Mutations in a minibinder against a 4'-phosphopantetheinyl transferase superfamily protein

The target was a 4'-phosphopantetheinyl transferase superfamily protein from Aureispira sp. EL160426.

Target sequence: MFNVYINMIHIYLYQFNKQAVDFSHLLTKLPLNLQERIGRKKQKRKQLMSLIGYSLLQQALEEDFNTPLNDIQFSDAGKPILKNKAIQFNISHCHNLVGVAISDKSVLGLDIEQFRKFEPIEAAFSFFSPVEQAAILRSSNPNQKLINFWSKKEALIKAIGGQMFDLAASTDVRKSSTTWLQKDYYFYPISYPFDGVIWLASLFPDETVLVKKKTYL

Starting minibinder sequence: MSPLFKRAAQYVFNYQLDPDSVSLEDAEELLKELKEEYPDVFDQASEIFDFLEAGGSSSGDLDGFNSDEKLLIFLIVAIMKIIKKKRAQ

Structure prediction before any mutation:
């Protein structure tokens, strides 16, 4: 019998009830540097979202990667990374939905966006290239197309490890892949029953994506 | 989107089309109102702007900000850059 090792991206989605979250209990389980970083956030909502994101990451690493959440570092662009760079992750949240993507092969970007109205839609165009702007305006539903492209762009730029204000207008997310500085990035839509989109960006075509819906932390 | 959020987005878009179509005075008033209505978003944008002006890449922690807040941070940084450019004229 031989083993076949398959490269997979693991996605963990957790929809939470704010009243059911034991903030103090979850916080004390995280590494001290994360506890301090969470505590410095000025708003309780931001503290809660960060806590849930890192608690979900910690659970996923321990259960599926046999790895404790230790020593988070931050890149020059502010992207959180593990000291063990063999494991890559990215976290996204929208309202009460939190997602974590983990890979042992690829840098990742994950983005969750609820559909919402931009009016006027052109107000967001500074974040899109001219070809993307044209595609949005030509769509039968320009507002949803804008949110879809925005989510893909957030996922891409997080995978690159950059910032939206630096890279947004100079990238192009219209297709299932795009090239940035001679590297190809690939987009994967993630299904979840809500009024929005979830996008994953990675370095490899034909990724096997495993989605787990978590019900507890 | 709040009306102030929409005004900020429209200002930046108009500047991109024609820098002379928007005024320094409108940008300064927008920033004053944005600081009052969205103080933590404004503070984060100020930190990013200061890093960029010092020649660094952004190291700001956007963890916990939602997507509308991130968009607004981006718009405020853009308005700060516009103000700097118009004041230098």
């Amino acid at each position: 019998m031989f083993n076949v090792y398959i490269n997979m991206i693991h996605i963990y989605l957790y929809q939470f009830n704010k009243q059911a979250v034991d903030f103090s209990h979850l916080l004390t389980k995280l590494p001290l540097n994360l506890q301090e970083r969470i505590g410095r956030k000025k708003q309780k909502r931001k503290q809660l979202m960060s806590l849930i994101g890192y608690s979900l990451l910690q659970q996923a690493l321990e259960e599926d990667f046999n790895t404790p959440l230790n020593d988070i570092q931050f890149s020059d662009a502010g992207k959180p990374i593990l000291k063990n760079k063999a494991i890559q992750f990215n976290i996204s949240h929208c309202h009460n939905l939190v997602g974590v993507a983990i890979s042992d092969k690829s840098v990742l970007g994950l983005d969750i966006e609820q559909f919402r109205k931009f009016e006027p839609i052109e107000a967001a165009f500074s974040f899109f290239s001219p070809v993307e702007q044209a595609a949005i305006l030509r769509s039968s539903n320009p507002n949803q197309k804008l949110i879809n492209f925005w989510s893909k762009k957030e996922a891409l730029i997080k995978a690159i490890g950059g910032q939206m204000f630096d890279l947004a207008a100079s990238t192009d997310v219209r297709k299932s892949s795009t090239t940035w500085l001679q590297k190809d990035y690939y987009f994967y839509p993630i299904s979840y029953p809500f009024d929005g989109v979830i996008w994953l960006a990675s370095l490899f075509p034909d990724e096997t994506v495993l989605v787990k819906k978590k019900t507890y932390l | 989107m709040s009306p102030l959020f929409k005004r900020a987005a429209q200002y930046v878009f108009n500047y991109q089309l024609d820098p002379d179509s928007v005024s320094l005075e409108d940008a300064e008033e927008l920033l004053k109102e944005l600081k009052e209505e969205y103080p933590d978003v404004f503070d984060q944008a100020s930190e990013i702007f200061d890093f960029l002006e010092a020649g660094g890449s952004s190291s700001g922690d956007l963890d916990g900000f939602n997507s509308d807040e991130k968009l607004l941070i981006f718009l405020i940084v853009a308005i700060m850059k516009i103000i700097k450019k118009k004041r230098a004229q």

No binding measurements enter this account; every structure and outcome is a prediction.

The first candidate, with the binder mutations Lys6→Arg/Ile48→Val/Glu69→Leu, was predicted to bind far more weakly than the starting design. It yielded no reliable bound structure. Lys6 had rested against the target's Glu119, Ile48 against its Phe165, and Glu69 had formed salt bridges with its Arg45 and Lys46. Leucine cannot pair with those charges, a plausible cause, although the mutations were not separated.

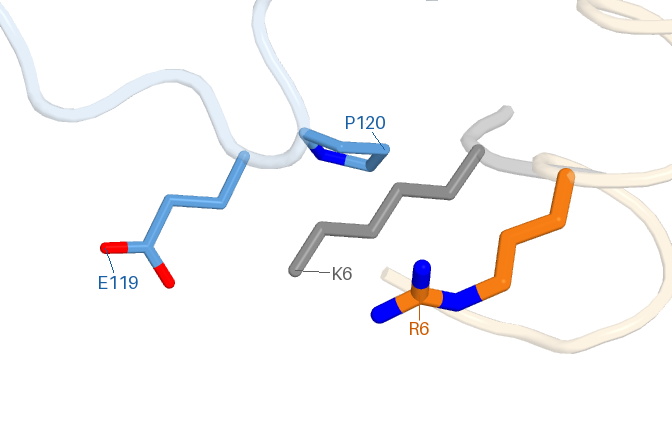
Lys6→Arg near target Glu119 and Pro120, with the old side chain gray, the new one orange and target residues blue. Throughout, dashed lines are the polar contacts of just the one model drawn; the description keeps to bonds found in a majority of the models.

The set Ala9→Ile/Asp40→Glu/Asp43→Arg greatly underperformed the starting design in the prediction, again without a credible complex. Ala9 had lain against target Ala123, while the binder's Asp40 and Asp43 had paired with target Lys46 and Lys42. Arginine would bring a positive charge to this basic patch, and isoleucine might crowd a space that suited alanine.

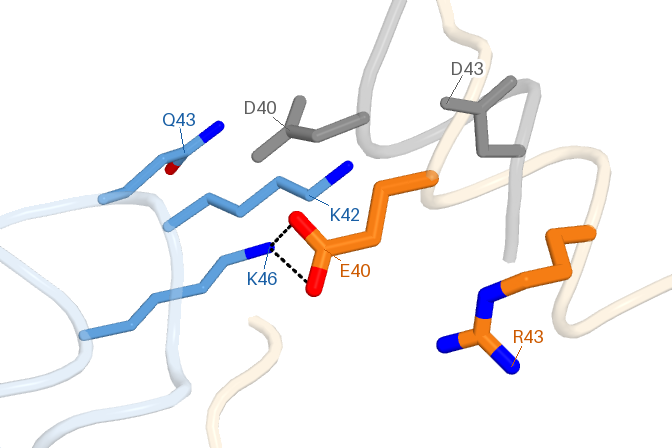
Asp40→Glu and Asp43→Arg beside target Lys42, Gln43 and Lys46.

With Glu69→Met alone, the binder's modelled hold loosened greatly. No dependable binding arrangement emerged. Methionine is long and flexible like glutamate but uncharged, so the result suggested that the salt bridges to target Arg45 and Lys46 were central to the interface.

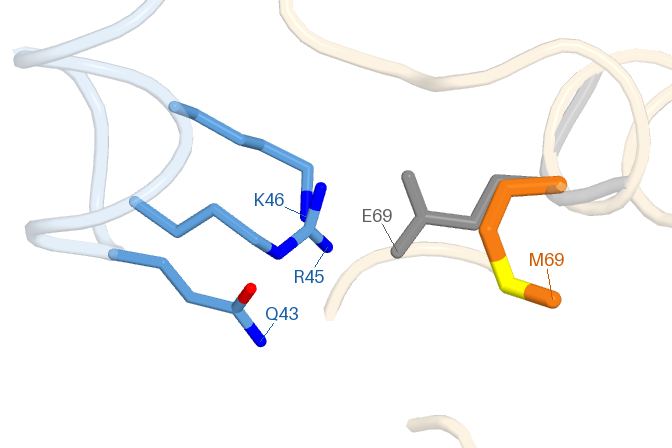
Glu69→Met overlaid on the earlier design's pose, with target Gln43, Arg45 and Lys46.

Predicted affinity fell sharply for Gln10→Glu/Glu69→Asp/Phe74→Glu, which could not be placed reliably on the target. Gln10 had been peripheral. Aspartate kept the charge at binder position 69 but shortened its reach, and Glu74 put a charge where a ring had met target Phe127, Met164 and Phe165. Either could have been costly.

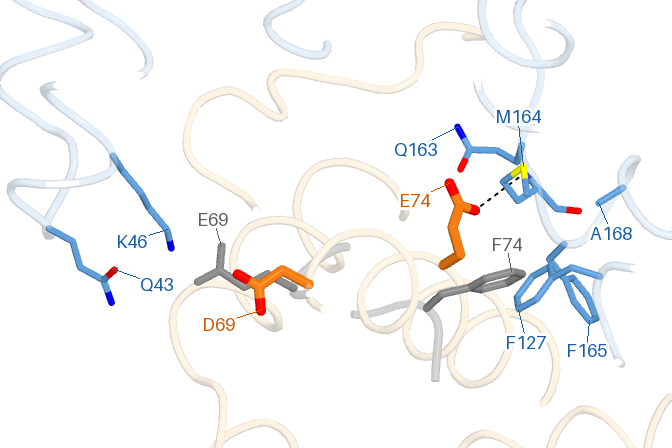
Phe74→Glu and Glu69→Asp with target residues including Lys46, Phe127, Met164 and Phe165.

The computed verdict on Ala78→Leu was a gain, and this candidate became the working design. Ala78, in the binder's fourth helix, had made no consistent contact, and leucine only grazed target Ser126. Elsewhere, the binder's Ser58 gained a backbone hydrogen bond to Gln163 and its Ser67 met Trp150, while Leu71 and Leu75 lost contact with Phe127. The leucine's own contact hardly explained the gain; the helix may have settled differently.

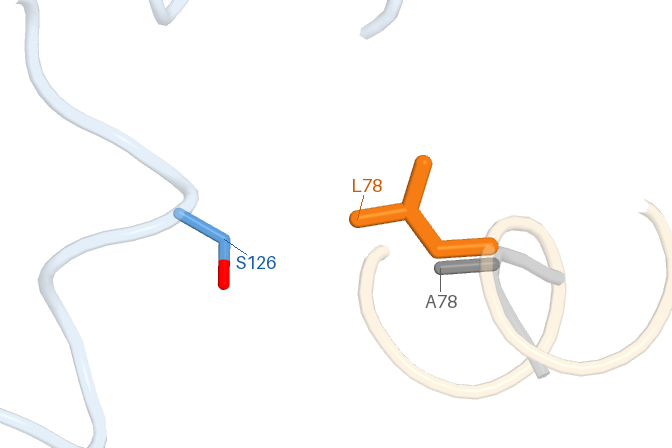
Ala78→Leu near target Ser126.

Against the working design, Lys6→Gln/Phe13→Thr/Ser67→Ala was predicted to bind more weakly. Gln6 only brushed target Glu119 and Pro120. Thr13 hydrogen-bonded to the backbone of target Ala123 but gave up the ring's contacts with Glu122 and Phe125, and Ala67 lacked the hydroxyl that had bonded to target Glu113. Losing the ring, the hydroxyl or both probably outweighed the new bond.

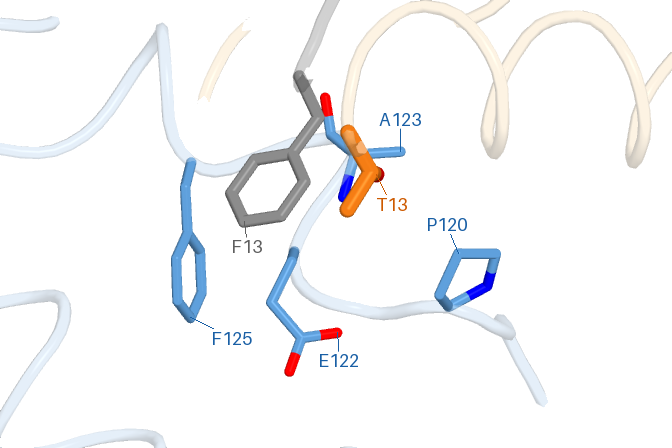
Phe13→Thr among target Pro120, Glu122, Ala123 and Phe125.

The pair Phe13→Tyr/Phe74→Asn outperformed the working design in the prediction and replaced it. Tyr13, in the binder's first helix, stayed against target Phe125 and added a hydrogen bond to Gln133. Asn74 covered less surface than phenylalanine, yet kept contact with target Phe127 and Phe165 and bonded to the backbone of the latter. A neutral amide could evidently fit beside these rings, though neither mutation could be credited alone.

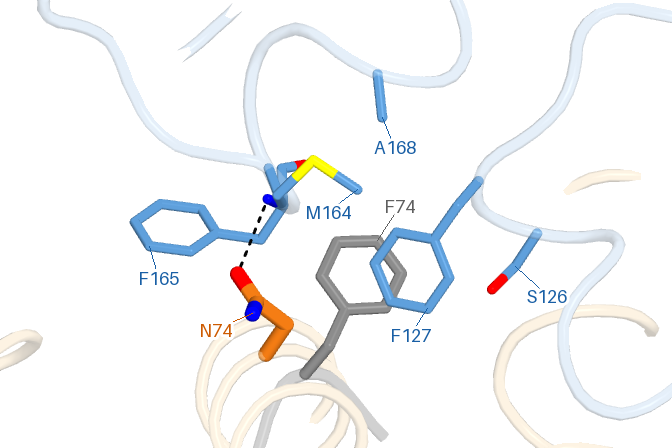
Phe74→Asn with target Ser126, Phe127, Met164, Phe165 and Ala168.

With Leu52→Tyr/Gly64→Tyr/Asn66→Trp, the predicted hold loosened. Tyr52 kept contact with target Phe165 and added a hydrogen bond to Asp166, and Trp66 lay against Glu113. However, the backbone bond from binder position 64 to target His93 disappeared, as did the links from the binder's Asp63 to Lys41 and Asp43 to Lys42. The large rings may have disturbed the loop preceding the fourth helix.

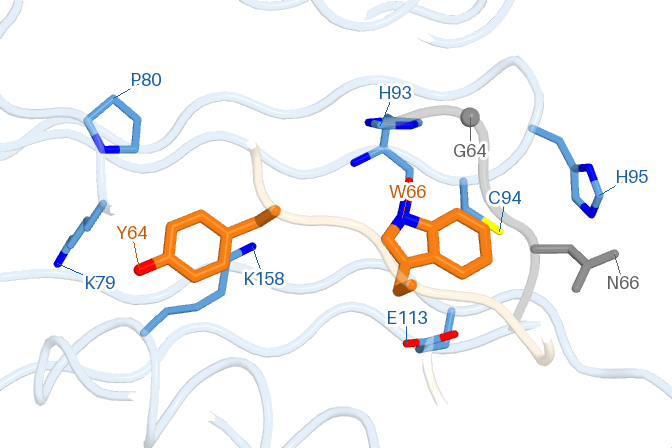
Gly64→Tyr and Asn66→Trp near target His93, His95 and Glu113, with the old binder overlaid on the new pose.

The modelled affinity of Met1→Ala/Phe65→Tyr/Leu78→Phe decreased greatly. Ala1 gave up methionine's contact with target Ala123, and Tyr65 lay against Lys46 as phenylalanine had. Leu78 by now touched both target Phe127 and Phe165, whereas Phe78 met only Phe165. These modest changes did not account for so large a drop.

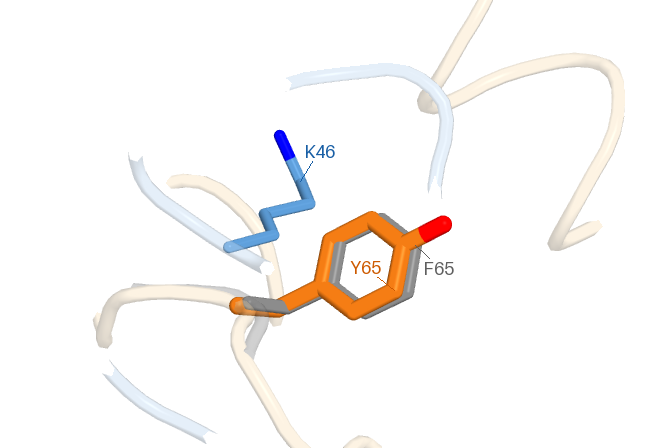
Phe65→Tyr beside target Lys46.

For Ser67→Asp/Glu69→Arg/Leu78→Ile, the computed verdict was a large loss. Asp67 replaced a hydrogen bond to target Glu113 with a nearby like charge, and Arg69 faced target Lys46 with a positive charge where salt bridges had been. The binder's Asp40 and Asp43 also lost their salt bridges. Since Ile78 kept leucine's contacts, repulsion was the likelier cause.

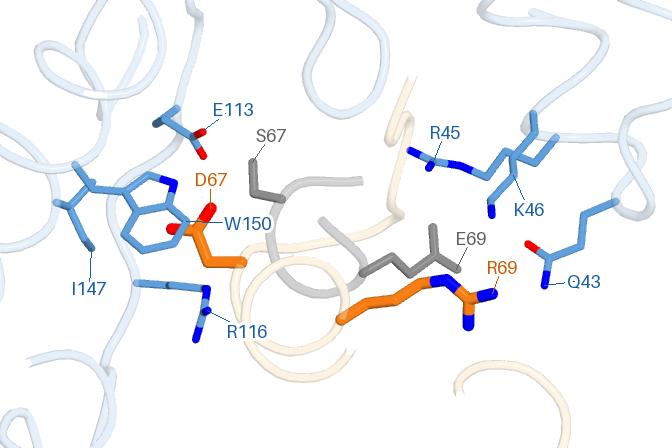
Ser67→Asp and Glu69→Arg with target residues including Arg45, Lys46 and Glu113.

The Lys6→Ala candidate and the working design were predicted to bind about equally, so the mutation was not kept. Lysine had hydrogen-bonded to the backbone of target Glu119 and lain along that residue and Pro120, while alanine merely skimmed Pro120. Those contacts apparently contributed little.

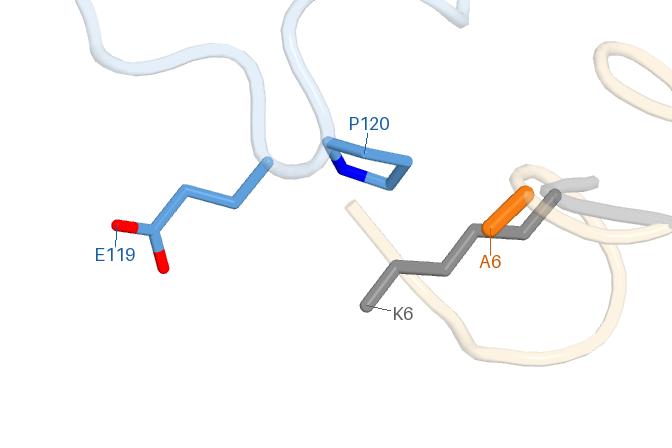
Lys6→Ala near target Glu119 and Pro120.

The single mutation Phe65→Ile fell far short of the working design in the prediction. Isoleucine still touched target Lys46, but the binder's Glu69 lost its salt bridge to that lysine, and Asp43 its bridge to Lys42. The flat ring may have helped organize these charged pairs in a way a branched side chain could not. Tyrosine had also appeared here in a much poorer candidate, so a ring as such might not suffice.

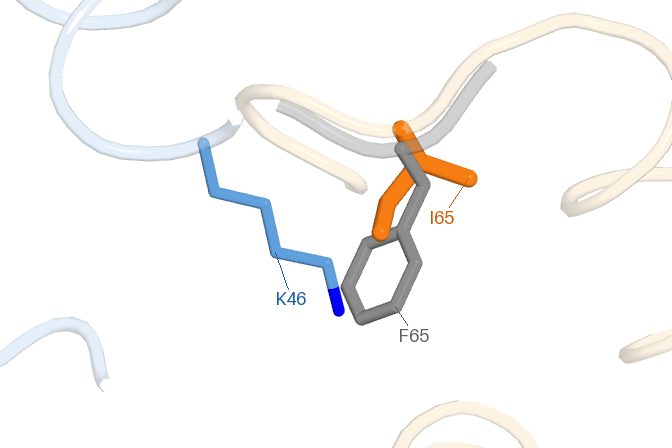
Phe65→Ile beside target Lys46.

With Lys6→Thr/Gln10→Leu/Asn66→Asp, the modelled hold tightened, giving a new working design. Thr6 made only slight contact, at a position already seen to tolerate shortening. Leu10 settled against target Pro120 and Glu122, where glutamine had found no steady partner, and Asp66 turned a glancing contact with target Arg45 into a salt bridge. Added nonpolar contact and charge pairing plausibly contributed, even as the binder's Tyr13 lost its bond to Gln133 and Asp40 its bridge to Lys46.

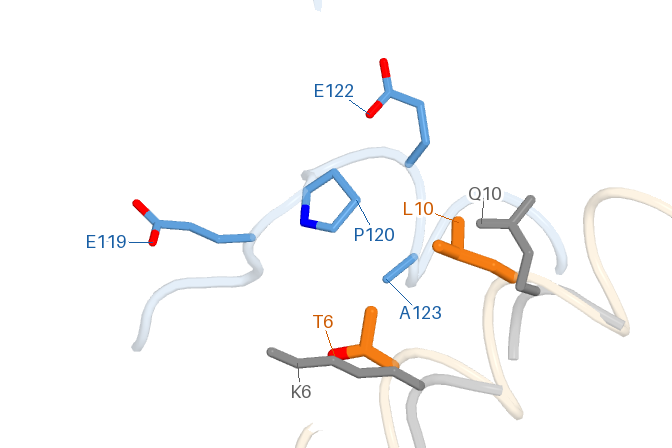
Lys6→Thr and Gln10→Leu with target Glu119, Pro120, Glu122 and Ala123.

Predicted affinity was roughly maintained with Ser58→Gly/Ser59→Asn/Gly64→Asp, and the working design stood. In the binder's loop, Gly58 bonded to target Gln163 through its backbone, Asn59 bonded to the backbone of Gly162, and Asp64 exchanged the bond to His93 for a salt bridge with Lys41. The neighboring Asp63 lost its bonds to target Lys41 and Ser50, so gains and losses may have cancelled.

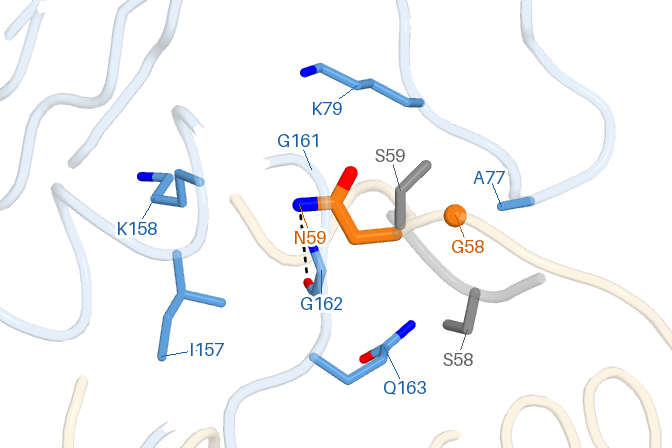
Ser59→Asn and Ser58→Gly with target residues including Gly161, Gly162 and Gln163.

The computed verdict on Phe51→Asp/Ser58→Gly/Gly64→Asp was neutral, and the set was not adopted. Asp51, in the binder's third helix, abandoned the ring's contacts with target Asp76 and Ala77, and Gly58 scarcely reached Gln163. Asp64 again paired with target Lys41, while the binder's Asp63 took over the backbone bond to His93. The ring at position 51 seemed dispensable, unless the new bonds masked its loss.

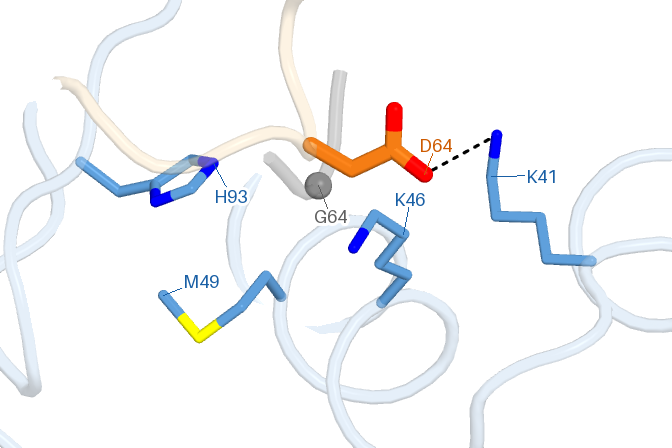
Gly64→Asp with target Lys41, Lys46, Met49 and His93.

The Phe51→Asp/Ser59→Asn/Leu75→Ile candidate was predicted to bind more tightly and became the working design. Asp51 again had no lasting contact, and Ile75 met target Phe127 as leucine had. Asn59 now bonded to the backbones of target Ala77 and Gly162, while the binder's Ser57 gained a bond to Gln163 and Asp61 a salt bridge to Arg37. Removing the ring may have let the loop approach Ala77. Asp51 and Asn59 had each appeared in a neutral candidate, so the benefit may have depended on the combination.

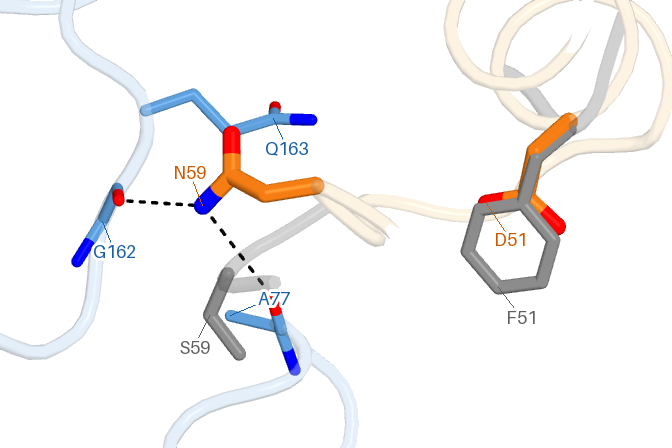
Ser59→Asn and Phe51→Asp near target Ala77, Gly162 and Gln163, with the old binder overlaid on the new pose.

The mutation Asp40→Glu about matched the working design in the prediction and was not retained. The longer side chain kept the hydrogen bond to target Gln43 and restored a salt bridge to Lys46. That lysine already paired with the binder's Glu69, which may be why another partner added little.

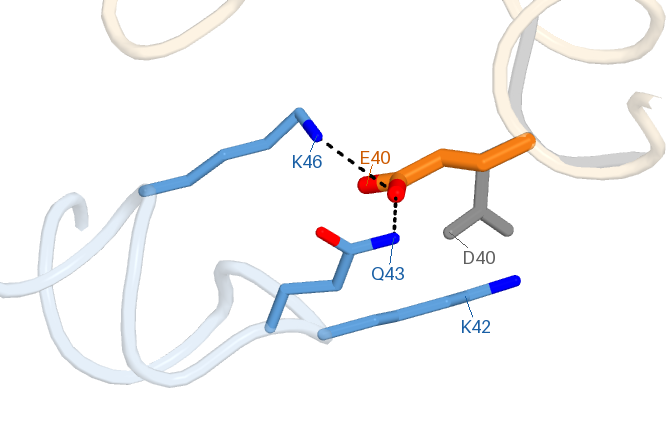
Asp40→Glu beside target Lys42, Gln43 and Lys46.

With Asp43→Glu/Asp66→Trp/Ile75→Val, the predicted hold loosened. Glu43 preserved the salt bridge to target Lys42, and Val75 still touched Phe127. Trp66 rested against target Arg45 and His95 but gave up the charge pair, and the binder's residues 57 to 59 lost backbone bonds to Gln163 and Ala77. Both candidates containing Trp66 were thus poorer, although it was never tested alone.

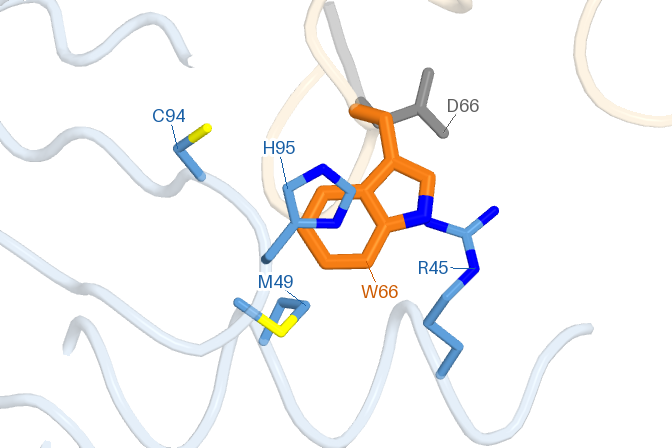
Asp66→Trp with target Arg45, Met49, Cys94 and His95.

The best design overall therefore carried Lys6→Thr/Gln10→Leu/Phe13→Tyr/Phe51→Asp/Ser59→Asn/Asn66→Asp/Phe74→Asn/Leu75→Ile/Ala78→Leu. It was predicted to bind far better than the starting design, with a confidently modelled interface.

Its sequence: MSPLFTRAALYVYNYQLDPDSVSLEDAEELLKELKEEYPDVFDQASEIFDDLEAGGSSNGDLDGFDSDEKLLINIIVLIMKIIKKKRAQ

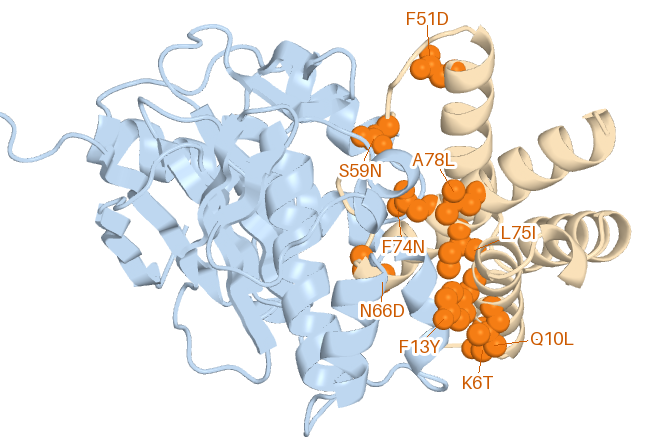
The whole final complex, with the target pale blue, the binder pale orange and side chains that differ from the start as orange spheres.

The predictions favored acidic binder residues facing the target's basic stretch of Arg37, Lys41, Lys42, Arg45 and Lys46. Glu69 had the clearest support, with Asp43, Asp61 and Asp66 supplying further pairs and Phe65 lying against Lys46. Nearby, the binder's Asp68 paired with target Arg116, whereas target Glu113 was served by the neutral hydroxyl of Ser67.

The target's aromatic surface, including Phe127 and Phe165, was met mainly by aliphatic side chains at binder positions 48, 52, 71, 75 and 78, with Asn74 adding a hydrogen bond. Along target residues 120 to 126, the favored design placed a small Ala9, a nonpolar Leu10 and an aromatic Tyr13. Small polar residues at binder positions 57 to 59 tied the loop to target Ala77, Gly162 and Gln163, largely through backbone bonds. Binder positions 6 and 40 allowed some latitude.

Single mutations argued most clearly against giving up Glu69 or Phe65. Combined mutations, less conclusively, argued against positive charge at binder positions 43 and 69, negative charge at 67 and 74, and bulky rings at 64 and 66.